# Nanobody design against a DUF2384 domain-containing protein

The target is a DUF2384 domain-containing protein from a Gemmatimonadota bacterium.

Target sequence: MSKLEAHATDRTIMMLDRLRGIFDSDAEISRALGVDPAQLSPWRRGQEPSDPAWDRLVDLFAVVSKLEGFYSPARTRTWLEGINAHLGDRSPLYLIRHGDTGEVISAIHATKAGAYV

Starting nanobody, numbered sequentially along the chain: QVQLVESGGGLVQVGGSLRLSCVVSGSISSINIMGWYRQAPGKRREMVADIFSDGNAFYAGSVKGRFTISRDNAKKTSYLQMNNVKPEDTGVYYCRLYAFSRYWGQGTQVTVSS

Predicted starting complex, target first:
Amino acid sequence: MSKLEAHATDRTIMMLDRLRGIFDSDAEISRALGVDPAQLSPWRRGQEPSDPAWDRLVDLFAVVSKLEGFYSPARTRTWLEGINAHLGDRSPLYLIRHGDTGEVISAIHATKAGAYV
Amino acid sequence: QVQLVESGGGLVQVGGSLRLSCVVSGSISSINIMGWYRQAPGKRREMVADIFSDGNAFYAGSVKGRFTISRDNAKKTSYLQMNNVKPEDTGVYYCRLYAFSRYWGQGTQVTVSS
Repeated sequence: MSKLEAHATDRTIMMLDRLRGIFDSDAEISRALGVDPAQLSPWRRGQEPSDPAWDRLVDLFAVVSKLEGFYSPARTRTWLEGINAHLGDRSPLYLIRHGDTGEVISAIHATKAGAYV
Repeated sequence: QVQLVESGGGLVQVGGSLRLSCVVSGSISSINIMGWYRQAPGKRREMVADIFSDGNAFYAGSVKGRFTISRDNAKKTSYLQMNNVKPEDTGVYYCRLYAFSRYWGQGTQVTVSS
């Protein structure tokens, strides 16, 4: 593992470890990200994710981080997976997988402001 | 419209120091990651340092212990302090941010001379 790969692994591992607070396994994280479950072990060993996969990882990490302290881990997971009428009958995870995480962040801000009560 | 404005590049002697700054302007709700990448002639653009909004910083092995990244969230600014520079640090340094999309600066040249 090269020095650059080891350093990139550190930030990837940090994000994956935080996501394990929400998801029970790396396999569940891979399904949330829409990536092959076989990809996560190589990431932990220093393989850099593809650009689309890395972007989805950062997006999911950012969403989970914004819900920390607002929802419990279990509620965060349910919210991420659930069909949401305020998101046009799509789940937050669907939007993250399709590069539309900005809509998810807007929905979180609206939820925190009480717009949906 | 989001703009990234880099400053601080230039010529620096081996063993010297240089400080790069990147100021982000425009309407952007949060900046998840601010960072610096570099590209030497004939090489791929490579990560130098990233800093997350909570202050966690990550470095390429080749610069760890010599470079320090910091950020000022209120000013939407990142800084790369480059100490004890080496010839292999020569390249174009790009400010980068991630806020649900990738944003890149225009790049600033750093040239390490003996």

All structures and binding changes described here are computational predictions, not experimental observations.

## CDR2 and the target's N-terminal region

Round 1 combines Phe58Ile and Tyr59Gln in the binder's CDR2. Phe58 lies against target Asp10, Arg11 and Met14, while Tyr59 contacts target His7 through packing and a backbone hydrogen bond. The variant ranks far worse than the starting design and is dropped. The model finds no reliable pose, and either substitution could be responsible.

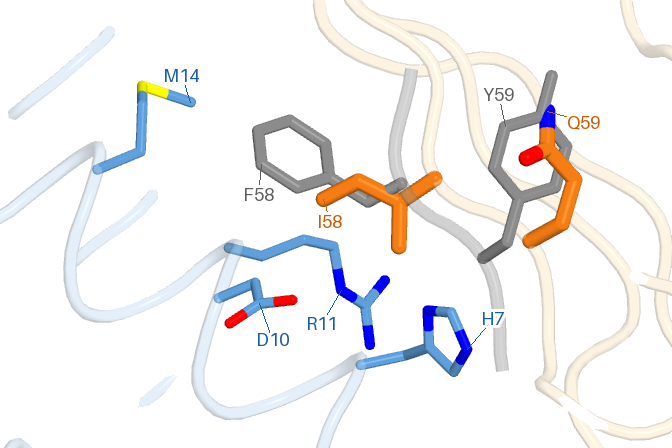
Phe58Ile and Tyr59Gln near target His7, Asp10, Arg11 and Met14, with old side chains in gray, new ones in orange and target residues in blue. These views use one predicted model apiece and draw its polar contacts as dashes; the text follows the consensus of the predictions, so the two can differ.

Round 2 makes Phe58Ser alone, replacing the ring that covers target Asp10, Arg11 and Met14. By the model, this design is far less likely to bind. No dependable pose emerges, probably because serine is too small to cover that helical surface.

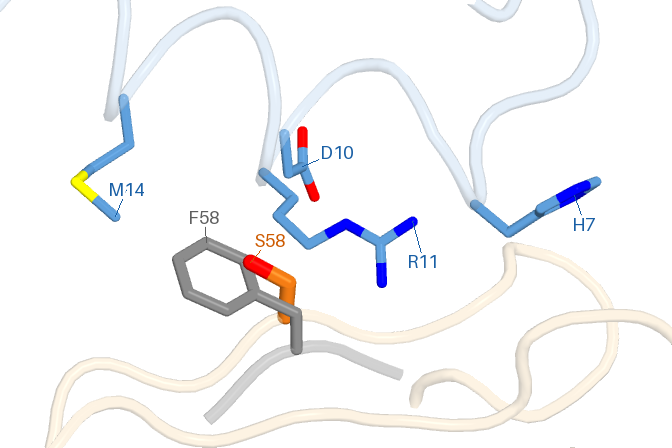
Phe58Ser beside target His7, Asp10, Arg11 and Met14.

## CDR1, CDR3 and the central target residues

Round 3 pairs Ser30Asp in CDR1 with Arg102Asn in CDR3. Ser30 only grazes target Lys66, whereas Arg102 forms salt bridges with target Asp51 and Asp55. The ranking is essentially unchanged, and the pair is not kept. Asp30 gains a salt bridge to Lys66 while Asn102 hardly reaches Asp55, so a gain and a loss may cancel.

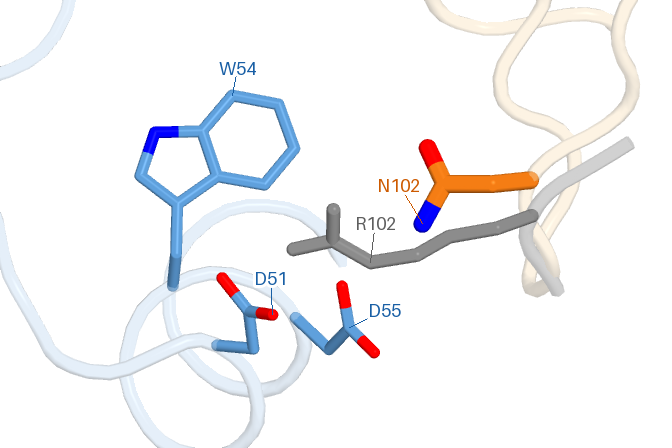
Arg102Asn with target Asp51, Trp54 and Asp55.

In round 4, Asn32Leu replaces a CDR1 residue in marginal contact with target Val58 and Ala62. The variant performs about the same in silico and is set aside. Leucine does pack against Ala62, but that contact appears to add little.

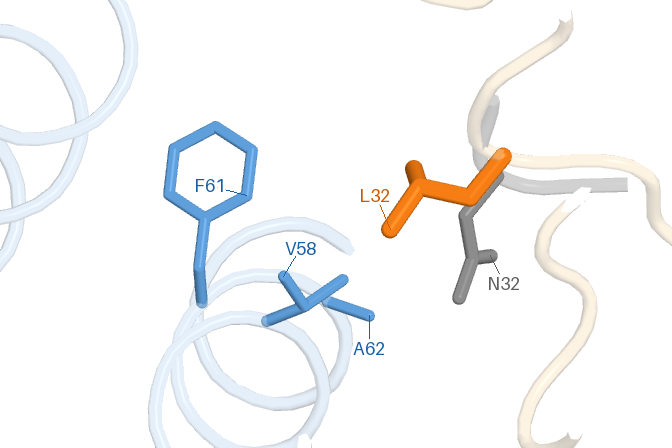
Asn32Leu near target Val58, Phe61 and Ala62.

Round 5 tests Ile33Val, shortening a CDR1 side chain that rests on target Trp54 and Val58. Predicted binding holds level, and the starting design remains the running best. Valine scarcely reaches either residue, suggesting that close packing here is dispensable.

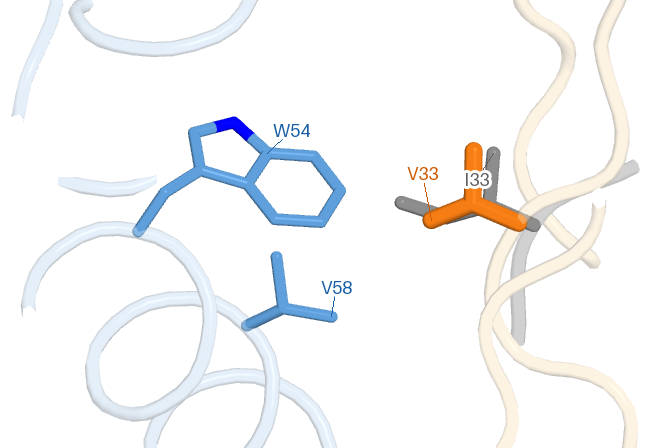
Ile33Val opposite target Trp54 and Val58.

## The CDR2 patch and the flanking loops

Round 6 introduces Phe58Tyr and, in CDR3, Phe100Glu. Phe58 covers target Asp10, Arg11 and Met14, and Phe100 contacts target Ala62, Thr101 and Ile105. The modelled interface improves, and both substitutions enter the running best. The pose shifts, with Tyr58 also reaching target Ala6 and Glu100 only brushing target Thr101, Gly102 and Ile105.

Elsewhere, binder Tyr59 gains a backbone hydrogen bond to Ala6, binder Ser30 bonds to target Lys66, and binder Met47 meets target Ala8. Binder Arg96 no longer lies near the like charge of target Arg11, although binder Tyr98 loses its hydrogen bonds to target Asp55 and Asp59. The gain may come from this reseating and cannot be assigned to either substitution.

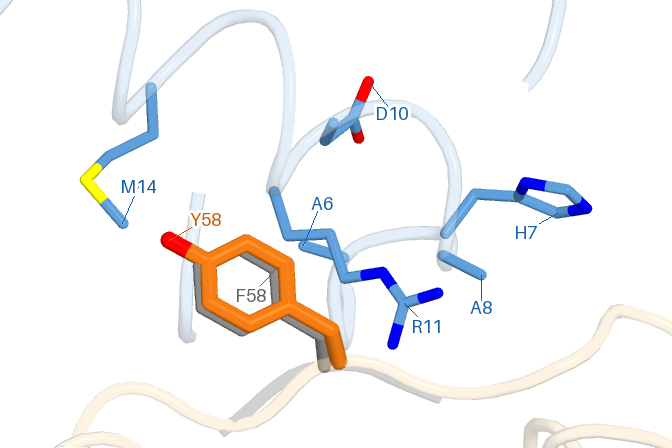
Phe58Tyr among target Ala6, His7, Ala8, Asp10, Arg11 and Met14.

Round 7 applies Ser30Lys and Arg102Lys. In the running best, Ser30 hydrogen-bonds to target Lys66, and Arg102 forms salt bridges with target Asp55 and Asp59. This pair ranks worse and is discarded. Lys30 finds no stable partner, Lys102 keeps only the Asp59 salt bridge, and binder Tyr98 stops packing on target Trp54. Repulsion between Lys30 and Lys66 may contribute, though the effects are not separated.

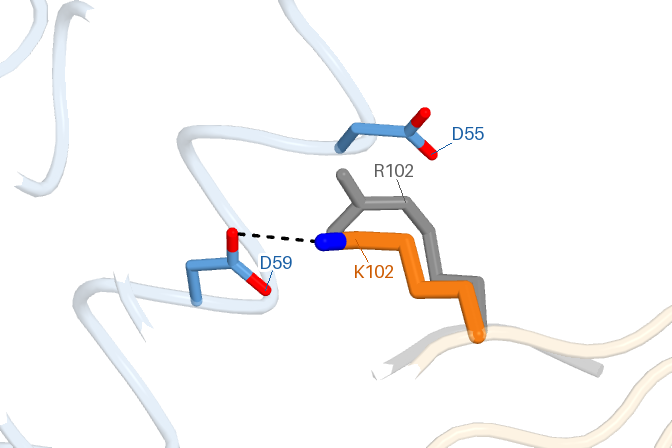
Arg102Lys with target Asp55 and Asp59.

Round 8 combines Ser30Arg, at the hydrogen bond to target Lys66, with Tyr58Leu, at the patch formed by target Ala6, Asp10, Arg11 and Met14. The design is predicted to bind far worse and is not retained. It has no credible pose. Losing the ring is a plausible cause, but so is placing a positive charge near Lys66.

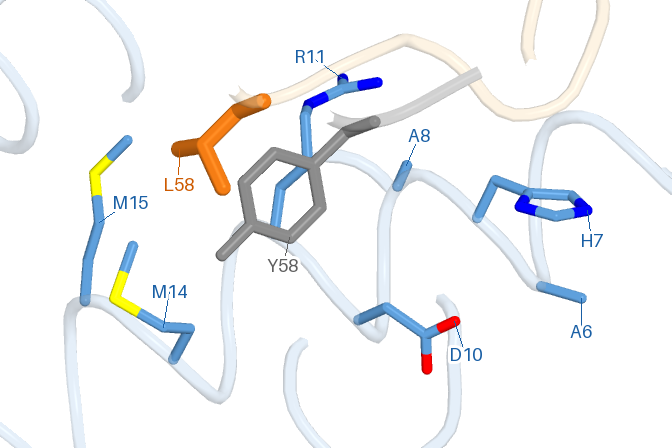
Tyr58Leu near target Ala6, His7, Ala8, Asp10, Arg11, Met14 and Met15.

In round 9, Tyr58Gly removes the side chain lying across target Ala6, Asp10, Arg11 and Met14. The variant underperforms by a wide margin in silico, leaving the running best unchanged. The model cannot place it with confidence, which again suggests that this patch needs a ring over it.

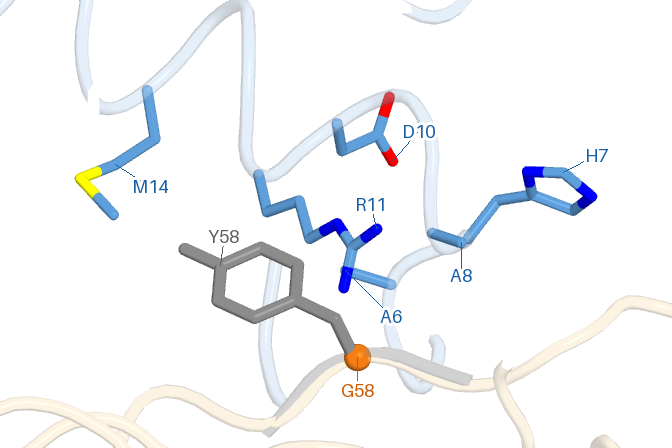
Tyr58Gly, laid onto the earlier design's pose, with target Ala6, His7, Ala8, Asp10, Arg11 and Met14.

## CDR3 and the acidic helix face

Round 10 makes Ser29Arg in CDR1 and Tyr98Lys in CDR3. Ser29 has only a glancing contact with target His109, while Tyr98 hydrogen-bonds to target Trp54 and packs against it and Val58. The modelled interface deteriorates, so neither substitution is kept. Arg29 hydrogen-bonds to target Ser106 and His109, and Lys98 forms a salt bridge with target Asp59, but the Trp54 contact disappears. The pose also shifts, breaking the bond between binder Ser30 and target Lys66 and the salt bridge between binder Arg96 and target Asp55. Arg96 moves back near target Arg11, and these costs seem to outweigh the new polar contacts.

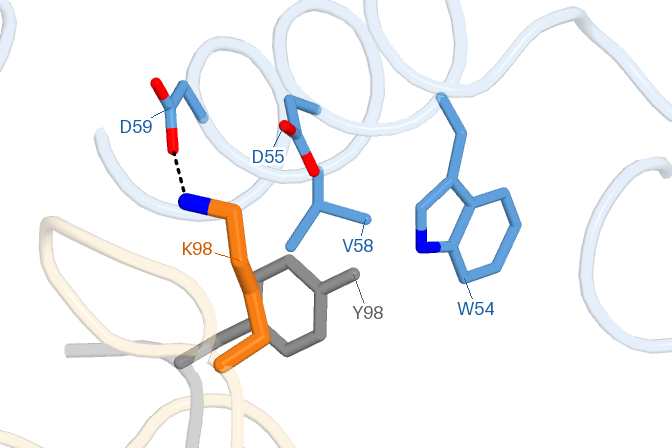
Tyr98Lys with target Trp54, Asp55, Val58 and Asp59.

Round 11 tests Arg102His alone, replacing the residue that forms salt bridges with target Asp55 and Asp59. The model rates this design more likely to bind, and it becomes the running best. His102 still packs on Asp55 and hydrogen-bonds to Asp59. A full positive charge thus appears unnecessary, though the contacts do not explain why histidine is preferred.

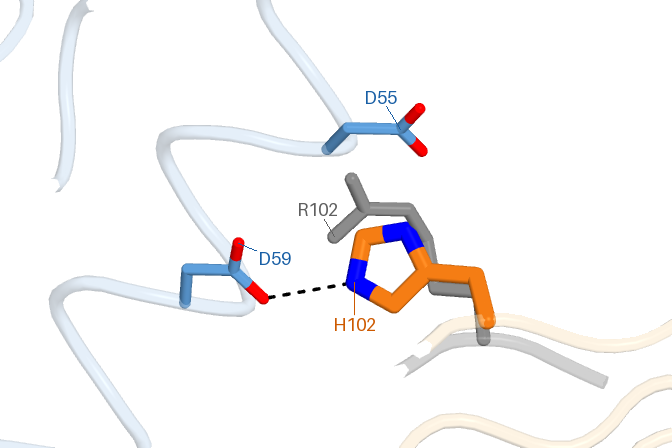
Arg102His beside target Asp55 and Asp59.

## CDR2 along the target strand

In round 12, Tyr59Ser alters a binder residue whose backbone hydrogen-bonds to the backbone of target Ala6 and Ala8. It ranks about the same and is not adopted. Serine keeps those bonds, and binder Ala57 adds a backbone bond to Ala6. Main-chain pairing probably matters more here than the side chain.

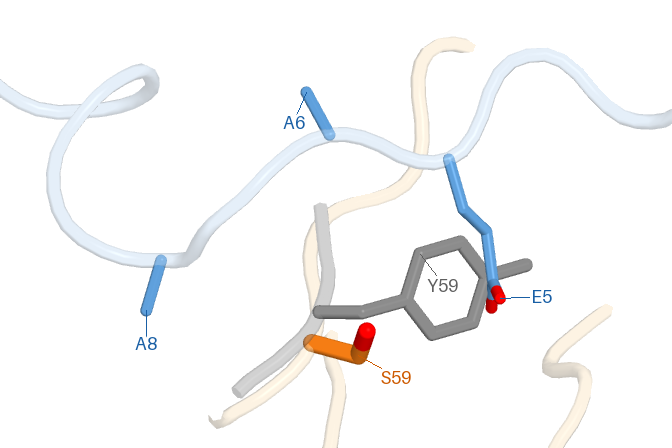
Tyr59Ser alongside target Glu5, Ala6 and Ala8.

Round 13 makes Tyr58Thr, at the ring that contacts target Ala6, Asp10, Arg11 and Met14. Predicted binding is far worse, and tyrosine stays. No reliable pose is found, presumably because a short, branched side chain cannot supply the ring's broad surface, even with a hydroxyl.

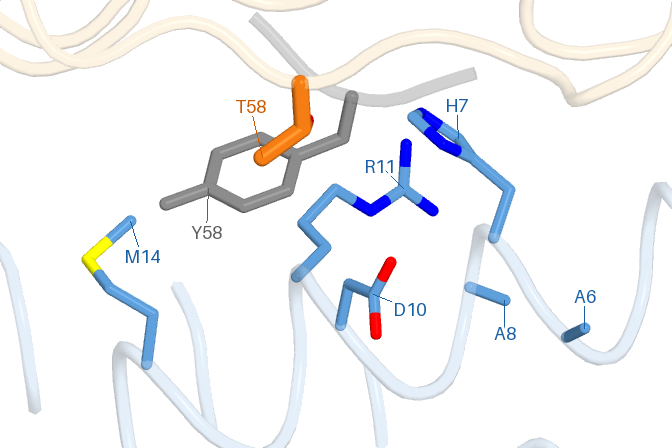
Tyr58Thr with target Ala6, His7, Ala8, Asp10, Arg11 and Met14.

## CDR1, its facing helices and the aromatic contacts

Round 14 introduces Ser29Ile and Ser30Ile. Ser29 just reaches target His109, and Ser30 hydrogen-bonds to target Lys66. The pair outperforms the running best in silico and is carried forward. Ile29 packs against target Ile105, Ser106 and His109, and Ile30 against Lys66 and Ile105. Binder Asn32 also gains a hydrogen bond to the backbone of target Val58. Together, the isoleucines probably bury enough nonpolar surface around Ile105 to more than repay the lost serine bond.

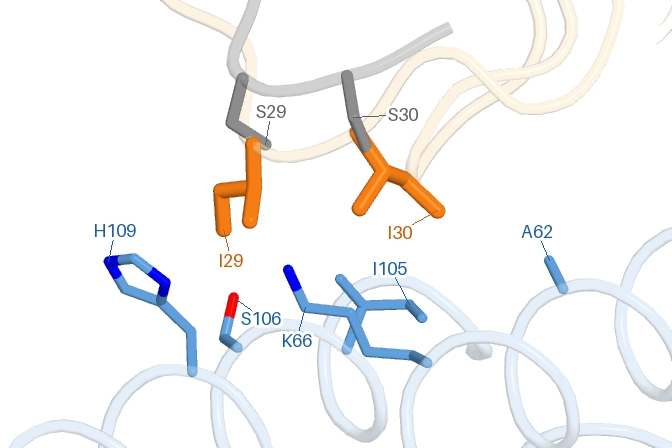
Ser29Ile and Ser30Ile facing target Ala62, Lys66, Ile105, Ser106 and His109.

Round 15 pairs Phe52Tyr with Tyr58Pro in CDR2. Phe52 sits against target Arg11, Met14, Met15 and Phe61, and Tyr58 now spans target Ala6, His7, Asp10, Arg11 and Met14. The variant ranks far worse and is dropped. It lacks a trustworthy pose, like the other designs without an aromatic at binder position 58. Proline could account for this alone, so the effect of Tyr52 remains unknown.

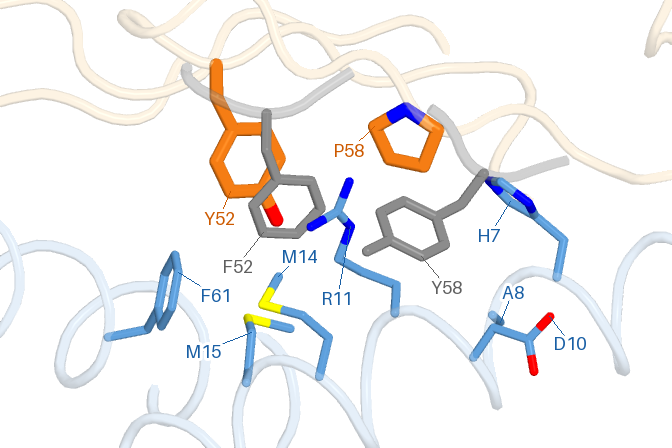
Phe52Tyr and Tyr58Pro near target His7, Ala8, Asp10, Arg11, Met14, Met15 and Phe61.

Round 16 applies Ile29His and Tyr98Ile. Ile29 contacts target Ile105, Ser106 and His109, while Tyr98 engages target Trp54 and Val58. The modelled interface deteriorates sharply, and the running best stands. His29 hydrogen-bonds to His109 but leaves Ile105, and Ile98 retains only Val58. Binder Ile30 also loses its packing, and binder Asn32 its hydrogen bond. Both loops appear loosened, though the share of each substitution is unclear.

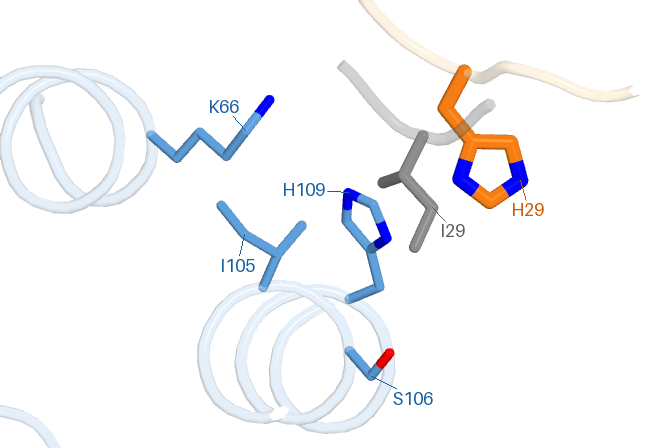
Ile29His with target Lys66, Ile105, Ser106 and His109.

Round 17 restores starting residues through Ile29Ser and Tyr58Phe. Ile29 lies on target Ile105, Ser106 and His109, and Tyr58 on target Ala6, His7, Asp10, Arg11 and Met14. By the model, the result is less likely to bind, and it is not kept. Phe58 touches the same residues as tyrosine, whereas Ser29 barely reaches His109 and binder Asn32 loses its bond to target Val58. This points toward CDR1 as the cause, without excluding a role for the tyrosine hydroxyl.

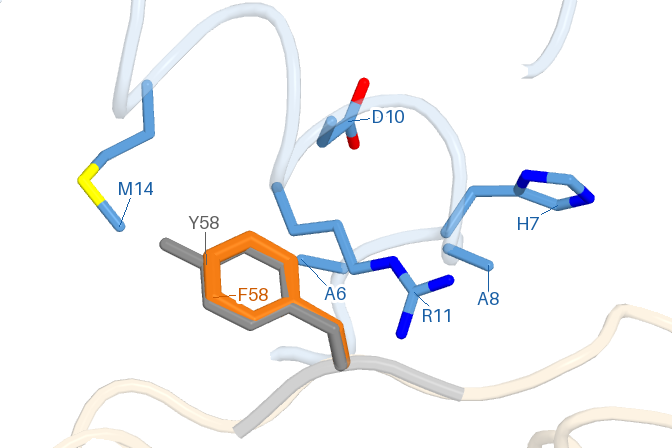
Tyr58Phe among target Ala6, His7, Ala8, Asp10, Arg11 and Met14.

Round 18 tests Asn32Thr. Asn32 hydrogen-bonds to the backbone of target Val58 and packs against target Ala62. The design is predicted to bind better and becomes the running best. Thr32 gives up that bond but packs on target Phe61 as well as Ala62, and binder Tyr98 gains a hydrogen bond to target Asp55. A compact branched residue may fit especially well, since the larger leucine brought no gain in an earlier background.

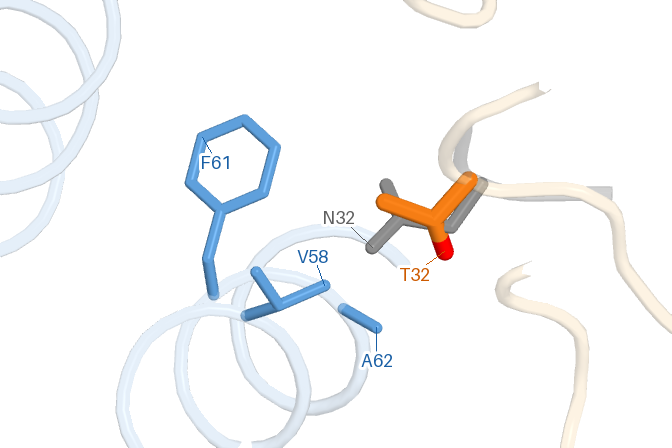
Asn32Thr beside target Val58, Phe61 and Ala62.

## The whole interface

The best design overall carries Ser29Ile, Ser30Ile, Asn32Thr, Phe58Tyr, Phe100Glu and Arg102His. It ranks far better than the starting nanobody, and its interface is predicted with confidence.

Final sequence: QVQLVESGGGLVQVGGSLRLSCVVSGSIIIITIMGWYRQAPGKRREMVADIFSDGNAYYAGSVKGRFTISRDNAKKTSYLQMNNVKPEDTGVYYCRLYAESHYWGQGTQVTVSS

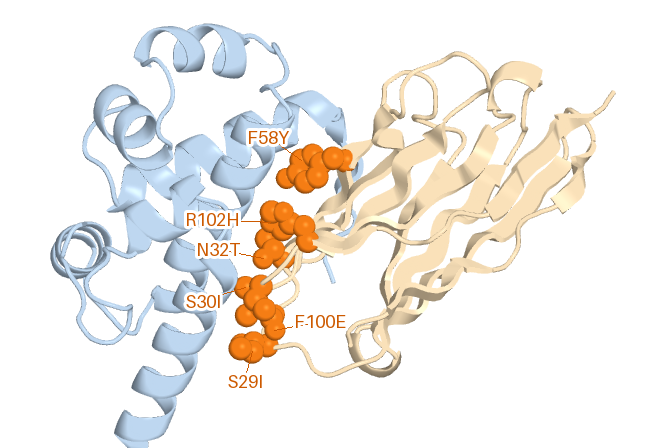
The final complex, with the target in pale blue, the binder in pale orange and side chains that differ from the start as orange spheres.

The predictions most clearly favor an aromatic ring, tyrosine or phenylalanine, at binder position 58, over the target surface around Asp10 and Arg11. Every nonaromatic replacement, alone or paired, leaves no reliable pose. Next to it, binder positions 57 and 59 pair with the target backbone, and position 59 tolerates serine. Binder Phe52 covers target Met14, Met15 and Phe61, and binder Asp50 forms a salt bridge with target Arg11, although neither is tested alone.

In CDR1, the model favors nonpolar packing from isoleucines at positions 29 and 30 around target Ile105, and a compact threonine at 32 against target Phe61 and Ala62. In CDR3, it favors histidine at 102 beside target Asp55 and Asp59, and accommodates glutamate at 100. Paired substitutions also argue for keeping binder Tyr98 against target Trp54 and Val58, and for avoiding a positive residue at binder position 30, near target Lys66. Designs that add a salt bridge while giving up established contacts bring no predicted gain.